# A nanobody against the acyl-coenzyme A thioesterase THEM4 from Planctomycetota

Target sequence: MITTSTTDQMCYEEVRQSEHPTCFVCGNGLHDGLGVRFRVRESGAVEGTLECHRYFEGYPEVMHGGVICMLLDAGMTNCLFSSGIVAVTGDMNIRFLKPIETHGMLTVRAGIETSQDPLYKVSSEILQDGIVKAKGSARFVKRSVANQLVKPRANGRLPNGRLLNGPRANGQLGER

Starting nanobody, numbered sequentially along the chain: EVQLVESGGGLVQAGGSLRLSCVASGIDIGDSEMAWYRQPPGNERDWVATITPVGTLIADSVKGRFTVSRDNAKNTLYLQMNSLEPEDTATYYCWDFWGDIWGQGTLVTVSS

Predicted complex (target, then binder):
């Protein structure tokens, strides 16, 4: 009932609420958010569930690939929170194994594969009806040093919203 | 088979410079994320610098003194260490992120 590591679950939730209070996927109290809840397992892995909805469709009755990516990333990010790590996604590799139907329950689970401060390799999976439907793995960079990767142009401007100097920043995942 | 071989370590006086090399085989370092770590005697391994396809990251403790670079034609990662201090004494390792592969290390000793 209560996790075998109540301190780990409490520490995870403190980090999540501090860093992602209004996250679309895992934020608390966000009226239009997904409200995905994660439990910290004894291994440090995390597991969360989500009831599918047709609003998640790409093709009829099949979950949009972008939603799949968002859920995989959220699992990995929350897994890092469970270890007290605040990091941003740098690179992500995703494999779409089987279609995810837009009804029923999904399980999102994630675990740290490599922890070499300030770099972390994390993997995640989405299951439906006990079957792994998608997998992700990603490089994360500790947030405290991630700003070194966003290089200003010769004029010193950052590519914040600027089309001339680089892509738009991803406010939910990249946060820089 | 991926292999990483560090070289260039040695004894140097404080204030001196060294350049470490990490020759990679079995991977193309141009497509990789690679890093330098160091392990001071009796201490844990600390991060030094990382190179990615889009840029570099440098640890605060060595910022301004150390630079990481690569030569894709030679499949070699470099760590340029300037203004060396006795606290930089450590075994230096290169590391391939995606493969989770370490080199054997090269010892740097900075004498005062």
């Amino acid at each position: 009932m209560i996790t075998t590591s109540t301190t780990d679950q409490m520490c995870y939730e403190e980090v999540r609420q501090s860093e992602h209070p209004t996250c679309f996927v895992c934020g608390n109290g966000l009226h239009d958010g997904l409200g995905v809840r994660f439990r910290v397992r004894e291994s440090g892995a995390v597991e969360g569930t989500l009831e599918c909805h047709r609003y998640f469709e790409g093709y009829p009755e099949v979950m949009h690939g972008g939603v799949i990516c968002m859920l995989l990333d959220a699992g990995m990010t929350n897994c890092l929170f469970s270890s007290g790590i605040v990091a941003v996604t740098g690179d992500m590799n995703i494999r779409f194994l089987k279609p995810i139907e837009t009804h029923g329950m999904l399980t999102v689970r994630a675990g740290i594969e490599t922890s070499q401060d300030p770099l972390y390799k994390v993997s995640s999976e989405i299951l439906q009806d006990g079957i792994v439907k998608a997998k992700g793995s990603a490089r994360f960079v500790k947030r405290s040093v991630a700003n070194q990767l966003v290089k200003p142009r010769a004029n010193g401007r950052l590519p914040n919203g600027r089309l001339l100097n680089g892509p738009r920043a991803n406010g939910q995942l990249g946060e820089r | 088979e991926v292999q990483l071989v560090e070289s260039g370590g040695g004894l140097v006086q404080a204030g001196g410079s060294l350049r470490l090399s990490c020759v990679a085989s079995g991977i193309d370092i141009g497509d990789s994320e690679m890093a330098w770590y160091r392990q001071p005697p009796g201490n844990e391994r600390d991060w030094v610098a990382t190179i990615t396809p889009v840029g570099t990251l440098i640890a605060d403790s060595v910022k301004g003194r150390f630079t990481v670079s690569r030569d894709n034609a030679k499949n070699t990662l470099y760590l340029q260490m300037n203004s060396l201090e006795p606290e930089d004494t450590a075994t230096y390792y290169c590391w391939d992120f995606w493969g989770d592969i370490w080199g054997q290390g090269t010892l740097v000793t900075v004498s005062s």

Every structure here, and every gain, loss or lack of change in binding, is a computed estimate rather than a measurement.

## CDR2 at the target's helix, CDR3 at its strands

The first mutant combined I58L in CDR2 with F97L in CDR3. The backbone of I58 hydrogen-bonded to target Q148, while F97 lay against target L119, Y120, K121 and R139. The pair was predicted to bind worse than the starting design. It could not be placed reliably on the target, so contacts offered no explanation.

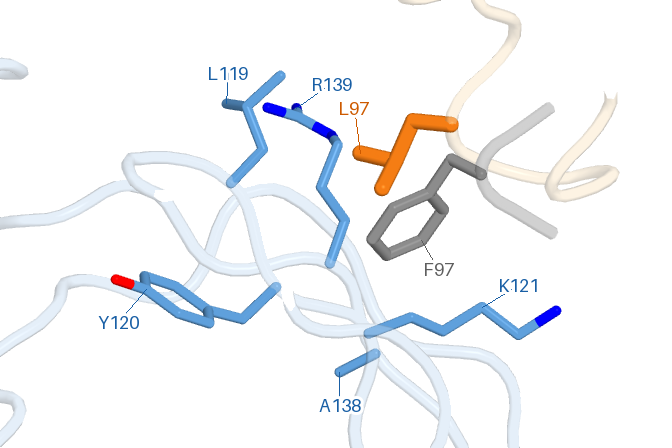
F97L near target L119, Y120, K121 and R139, with the old side chain gray, the new one orange and target residues blue. Here and below, any dashes link polar atoms that lie close in one sampled model; the text counts only contacts that most of the models share.

I58L and F97R altered the same sites, together with D100N at a CDR3 residue that grazed target T114. These changes were predicted to diminish binding greatly. The docking was uncertain, though an arginine may have been repelled by target K121 and R139.

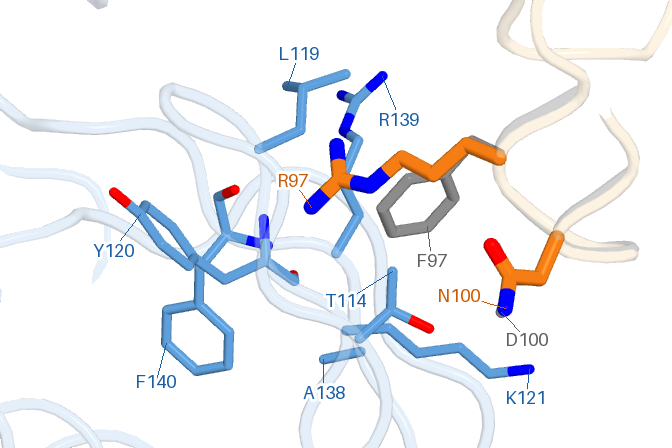
F97R and D100N laid onto the earlier pose, near target T114, L119, K121 and R139.

Next came I58H and D100Y, at the backbone link to target Q148 and the light contact with target T114. This mutant was predicted to bind far worse. No dependable arrangement emerged to show which new ring was responsible.

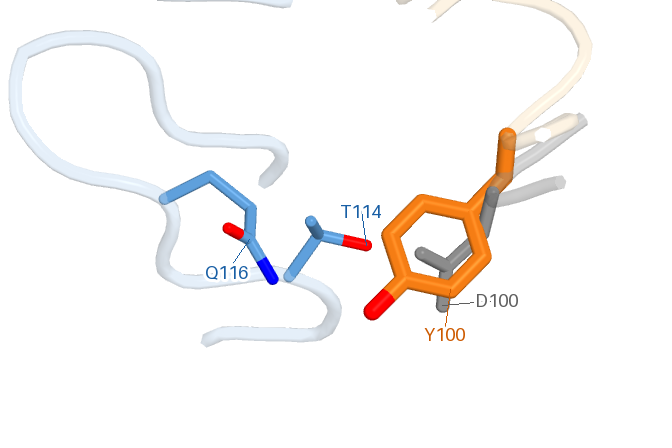
D100Y beside target T114 and Q116.

## The CDR2 face

T50R replaced a small residue resting on target L119, and L57T replaced the leucine against the target's helix at V145, Q148 and L149. Much worse binding was predicted, with no trustworthy model of the complex. A long, charged arginine and a short, polar threonine plausibly suited these largely nonpolar contacts poorly.

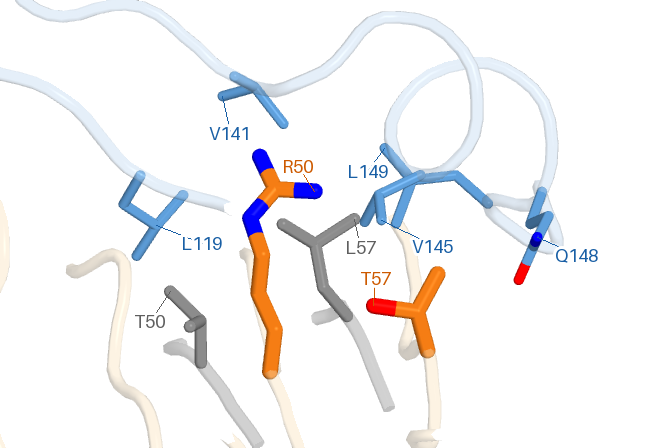
T50R and L57T near target L119, V141, V145, Q148 and L149.

T56V changed a residue that brushed target Q148 and L149, while I58Y changed the one whose backbone bonded to Q148. Together they were predicted to boost binding, and the mutant became the current lead. V56 remained peripheral and Y58 kept the backbone bond, so the contacts did not explain the gain.

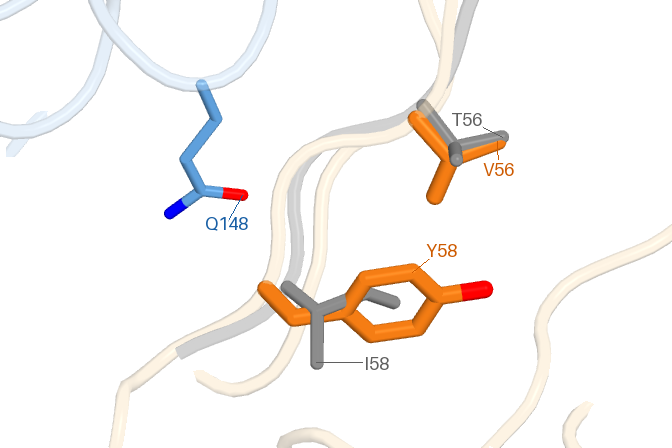
T56V and I58Y near target Q148, with the old binder laid onto the new pose.

L57N and F97L altered both the contact with the target's helix and the ring against target L119, Y120, K121 and R139. The mutant was predicted to bind far worse than the current lead. Its placement was unresolved, but a polar amide was probably a poor partner for target V145 and L149.

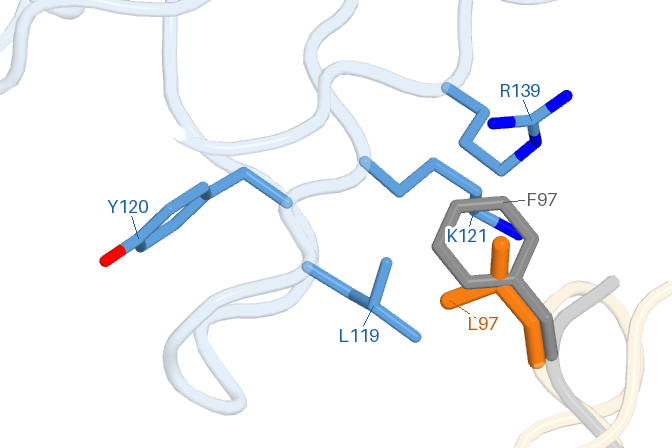
F97L laid onto the earlier pose, beside target L119, Y120, K121 and R139.

## The CDR3 aromatics and their neighbors

The changes T50D, W98Y and D100N came together. T50 met target L119, and D100 skimmed target T114. In CDR3, W98 lay along target K121, A138 and R139, with a backbone hydrogen bond to K121. The trio was predicted to diminish binding sharply. Without a reliable structure the cause stayed open, although burying a charge against L119 could have been costly.

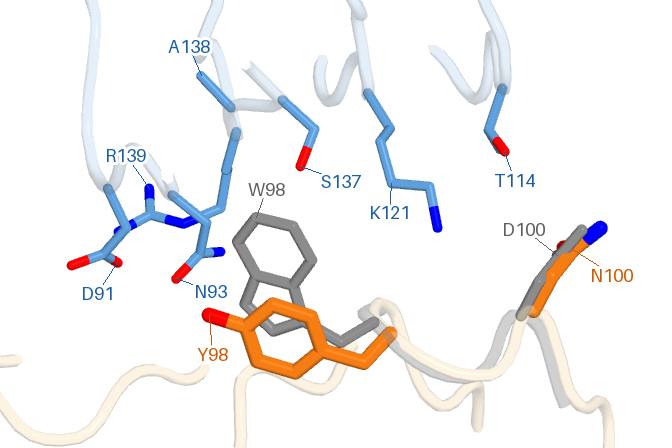
W98Y and D100N laid onto the earlier pose, near target T114, K121, A138 and R139.

L57N, at the target's helix, was then combined with F97Y and D100K, which faced the target's strands around L119 and T114 respectively. The prediction was far worse binding, again without a settled pose. Both L57N mutants had fared badly, which cast suspicion on the asparagine without isolating it.

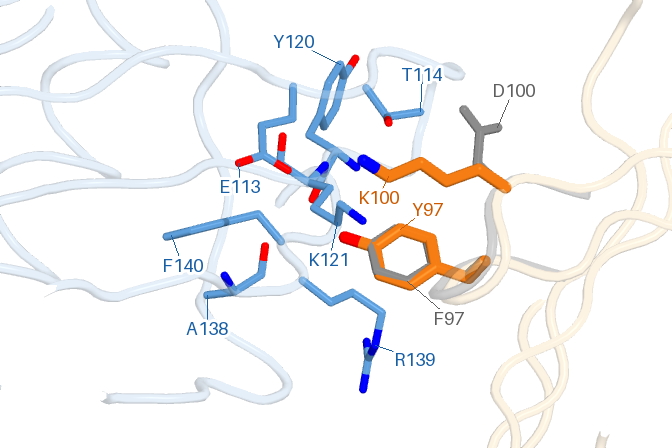
F97Y and D100K laid onto the earlier pose, near target T114, Y120, K121 and R139.

V54G removed a CDR2 side chain that only glanced off target L149, while F97L replaced the ring spanning target L119, Y120, K121 and R139. This mutant was predicted to bind worse. G54 stayed marginal, and L97 retained close contact only with R139. In this setting the leucine apparently covered less of the strands, though glycine may also have loosened CDR2.

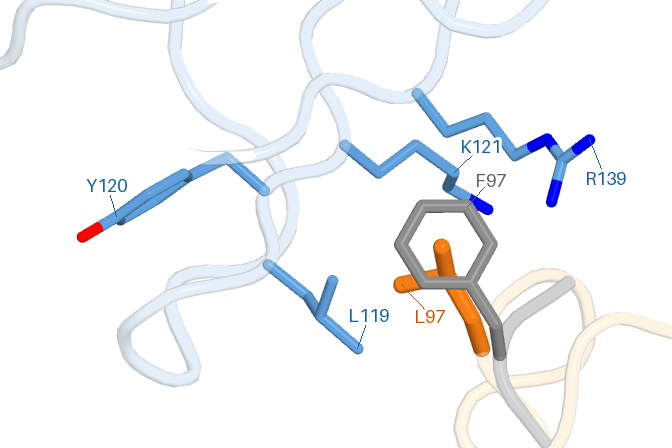
F97L beside target L119, Y120, K121 and R139.

Another mutant carried P53A, Y58N and W95F. P53 had slight contact with target R139, Y58 bonded to target Q148, and W95 in CDR3 covered target T114, Q116 and L119. It was predicted to bind much worse. The pose was too uncertain to interpret, though the smaller ring at 95 may have left a gap.

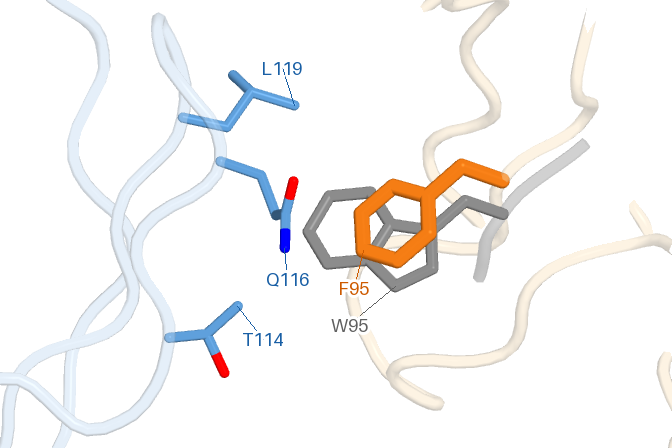
W95F beside target T114, Q116 and L119.

G30A changed a CDR1 residue with no consistent target contact, and W98D replaced the tryptophan along target K121, A138 and R139. Better binding was predicted, and both changes entered the current lead. A30 still made no lasting contact, whereas D98 formed a salt bridge with R139. That charge pairing probably outweighed the loss of the tryptophan's contacts and of F97's contact with K121, although A30 was not tested separately.

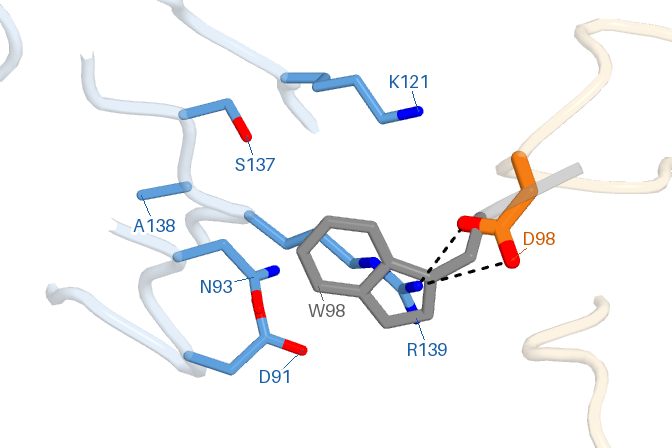
W98D among target D91, N93, K121, S137, A138 and R139.

## The loops around target L119, R139 and L149

L57G and F97T shrank the side chains lying against the target's helix and against target L119, Y120 and R139. They were predicted to diminish binding severely. The nanobody shifted, leaving G57 only faintly in touch with Q148 and L149, and T97 with L119 and R139. Losing nonpolar bulk at both patches was the likely cause.

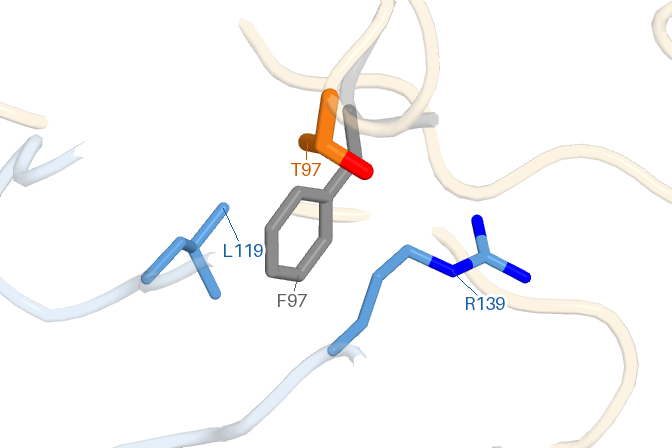
F97T near target L119 and R139, with the old binder laid onto the new pose.

F97V shortened the same strand-facing residue, and D98E lengthened the acid paired with target R139. This mutant was predicted to bind far worse. E98 kept the salt bridge, lay against R139 and added a backbone hydrogen bond to target K121, but V97 reached only R139. Valine was probably too short to cover target L119 and Y120.

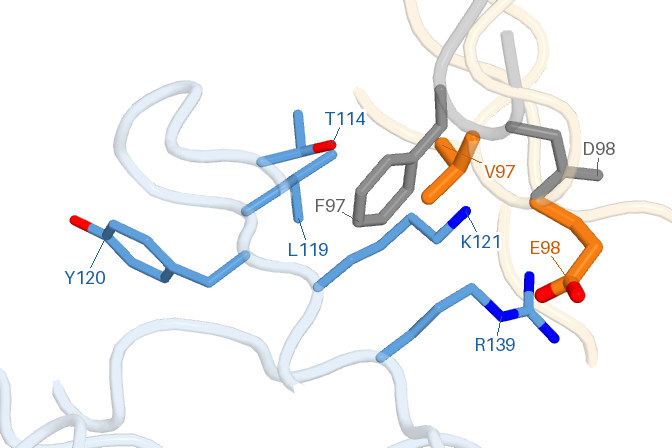
F97V and D98E near target T114, L119, Y120, K121 and R139.

L57I and Y58L changed the residue against target V145, Q148 and L149 and its neighbor bonded to Q148. The pair was predicted to diminish binding. L58 preserved the backbone bond, but I57 lost V145, perhaps because isoleucine branches closer to the backbone. Elsewhere, binder F97 regained target K121, while binder E33 no longer lay closely against target R139.

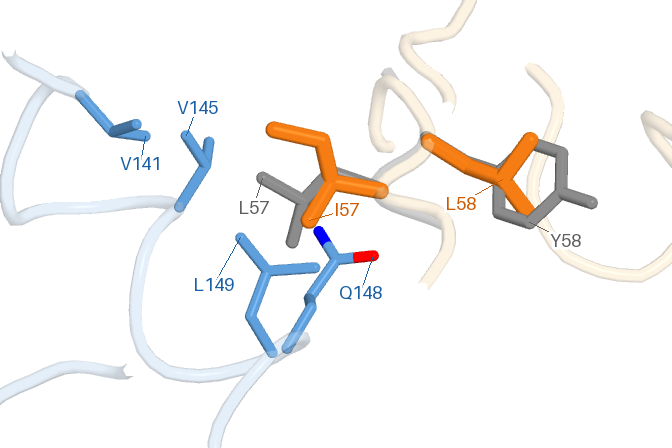
L57I and Y58L near target V141, V145, Q148 and L149, with the old binder laid onto the new pose.

L57Y and Y58N revisited those helix contacts, while D98A removed the acid paired with target R139. The mutant was predicted to bind worse. Y57 spread over target V141, V145, A146 and L149, but N58 lost the bond to Q148 and A98 only grazed K121 and R139. Binder E33 also lost its packing against R139. The missing polar links probably outweighed anything the tyrosine added.

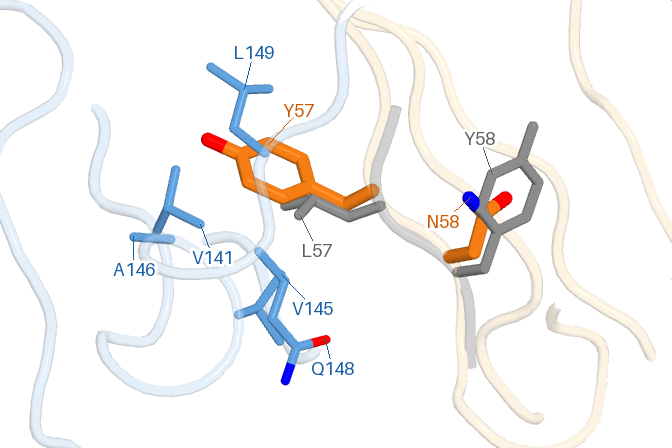
L57Y and Y58N near target V141, V145, A146, Q148 and L149, with the old binder laid onto the new pose.

E33V, G55A and F97L touched all three loops. In CDR1, E33 lay against target R139 and formed a salt bridge with it, but also sat near the like charge of target D91. G55 had no persistent contact, and F97 met target L119, Y120 and R139. The combination was predicted to boost binding and became the current lead.

V33 settled against L119 and R139, A55 reached target L149, and L97 contacted target T114, L119, Y120, K121 and R139. Binder D31 gained a backbone hydrogen bond to R139, and binder D98 added a salt bridge to K121. Relieved repulsion and closer packing may both have helped. Since earlier F97L mutants had all fared worse, leucine's fit seemed to depend on its companions, and no single change could be credited.

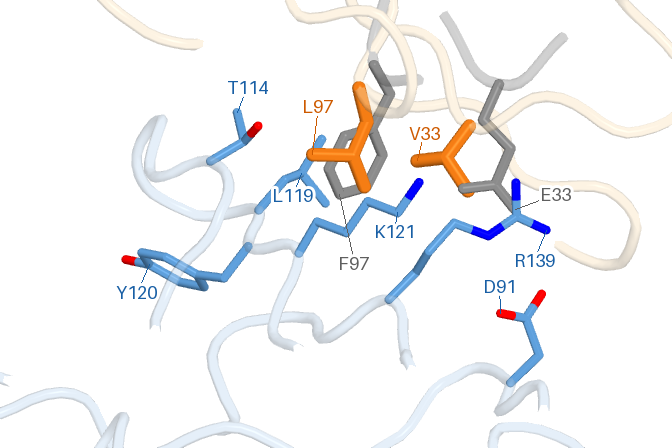
E33V and F97L among target D91, T114, L119, Y120, K121 and R139.

## The resulting interface

The best design carried G30A, E33V, G55A, T56V, I58Y, F97L and W98D. It was predicted to bind far better than the starting nanobody, in a confidently modelled pose.

Final sequence: EVQLVESGGGLVQAGGSLRLSCVASGIDIADSVMAWYRQPPGNERDWVATITPVAVLYADSVKGRFTVSRDNAKNTLYLQMNSLEPEDTATYYCWDLDGDIWGQGTLVTVSS

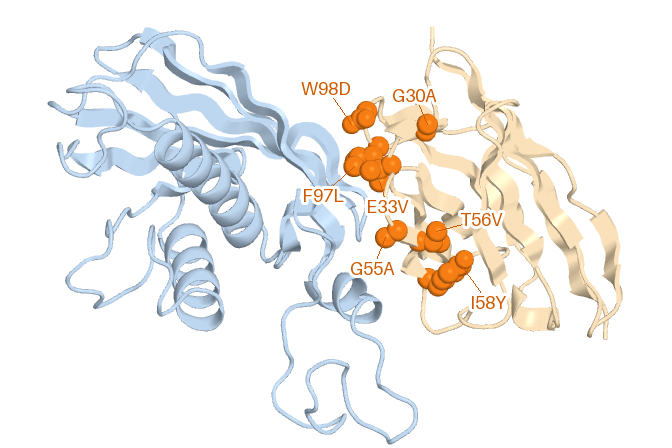
The final complex, with the target pale blue, the binder pale orange and side chains differing from the start as orange spheres.

The predictions favor uncharged cover over target L119, supplied by binder V33, T50, W95 and a substantial hydrophobe at 97, either phenylalanine or, in this final context, leucine. They favor an aspartate at binder 98 facing target K121 and R139. At the target's helix they favor L57 against V145 and L149, with A55 alongside and the backbone of Y58 bonded to Q148. Binder framework residues complete the site: Y37 bonds to the backbone of target Q116 and D117, W47 meets target P118 and V145, and W102 meets Q116. Those framework positions were never varied.

The predictions argue against charge at binder 50, small or polar residues at 57, and short or positive side chains at 97, and possibly against an acid at 33 near target D91. Because every mutant combined changes, these preferences remain inferences.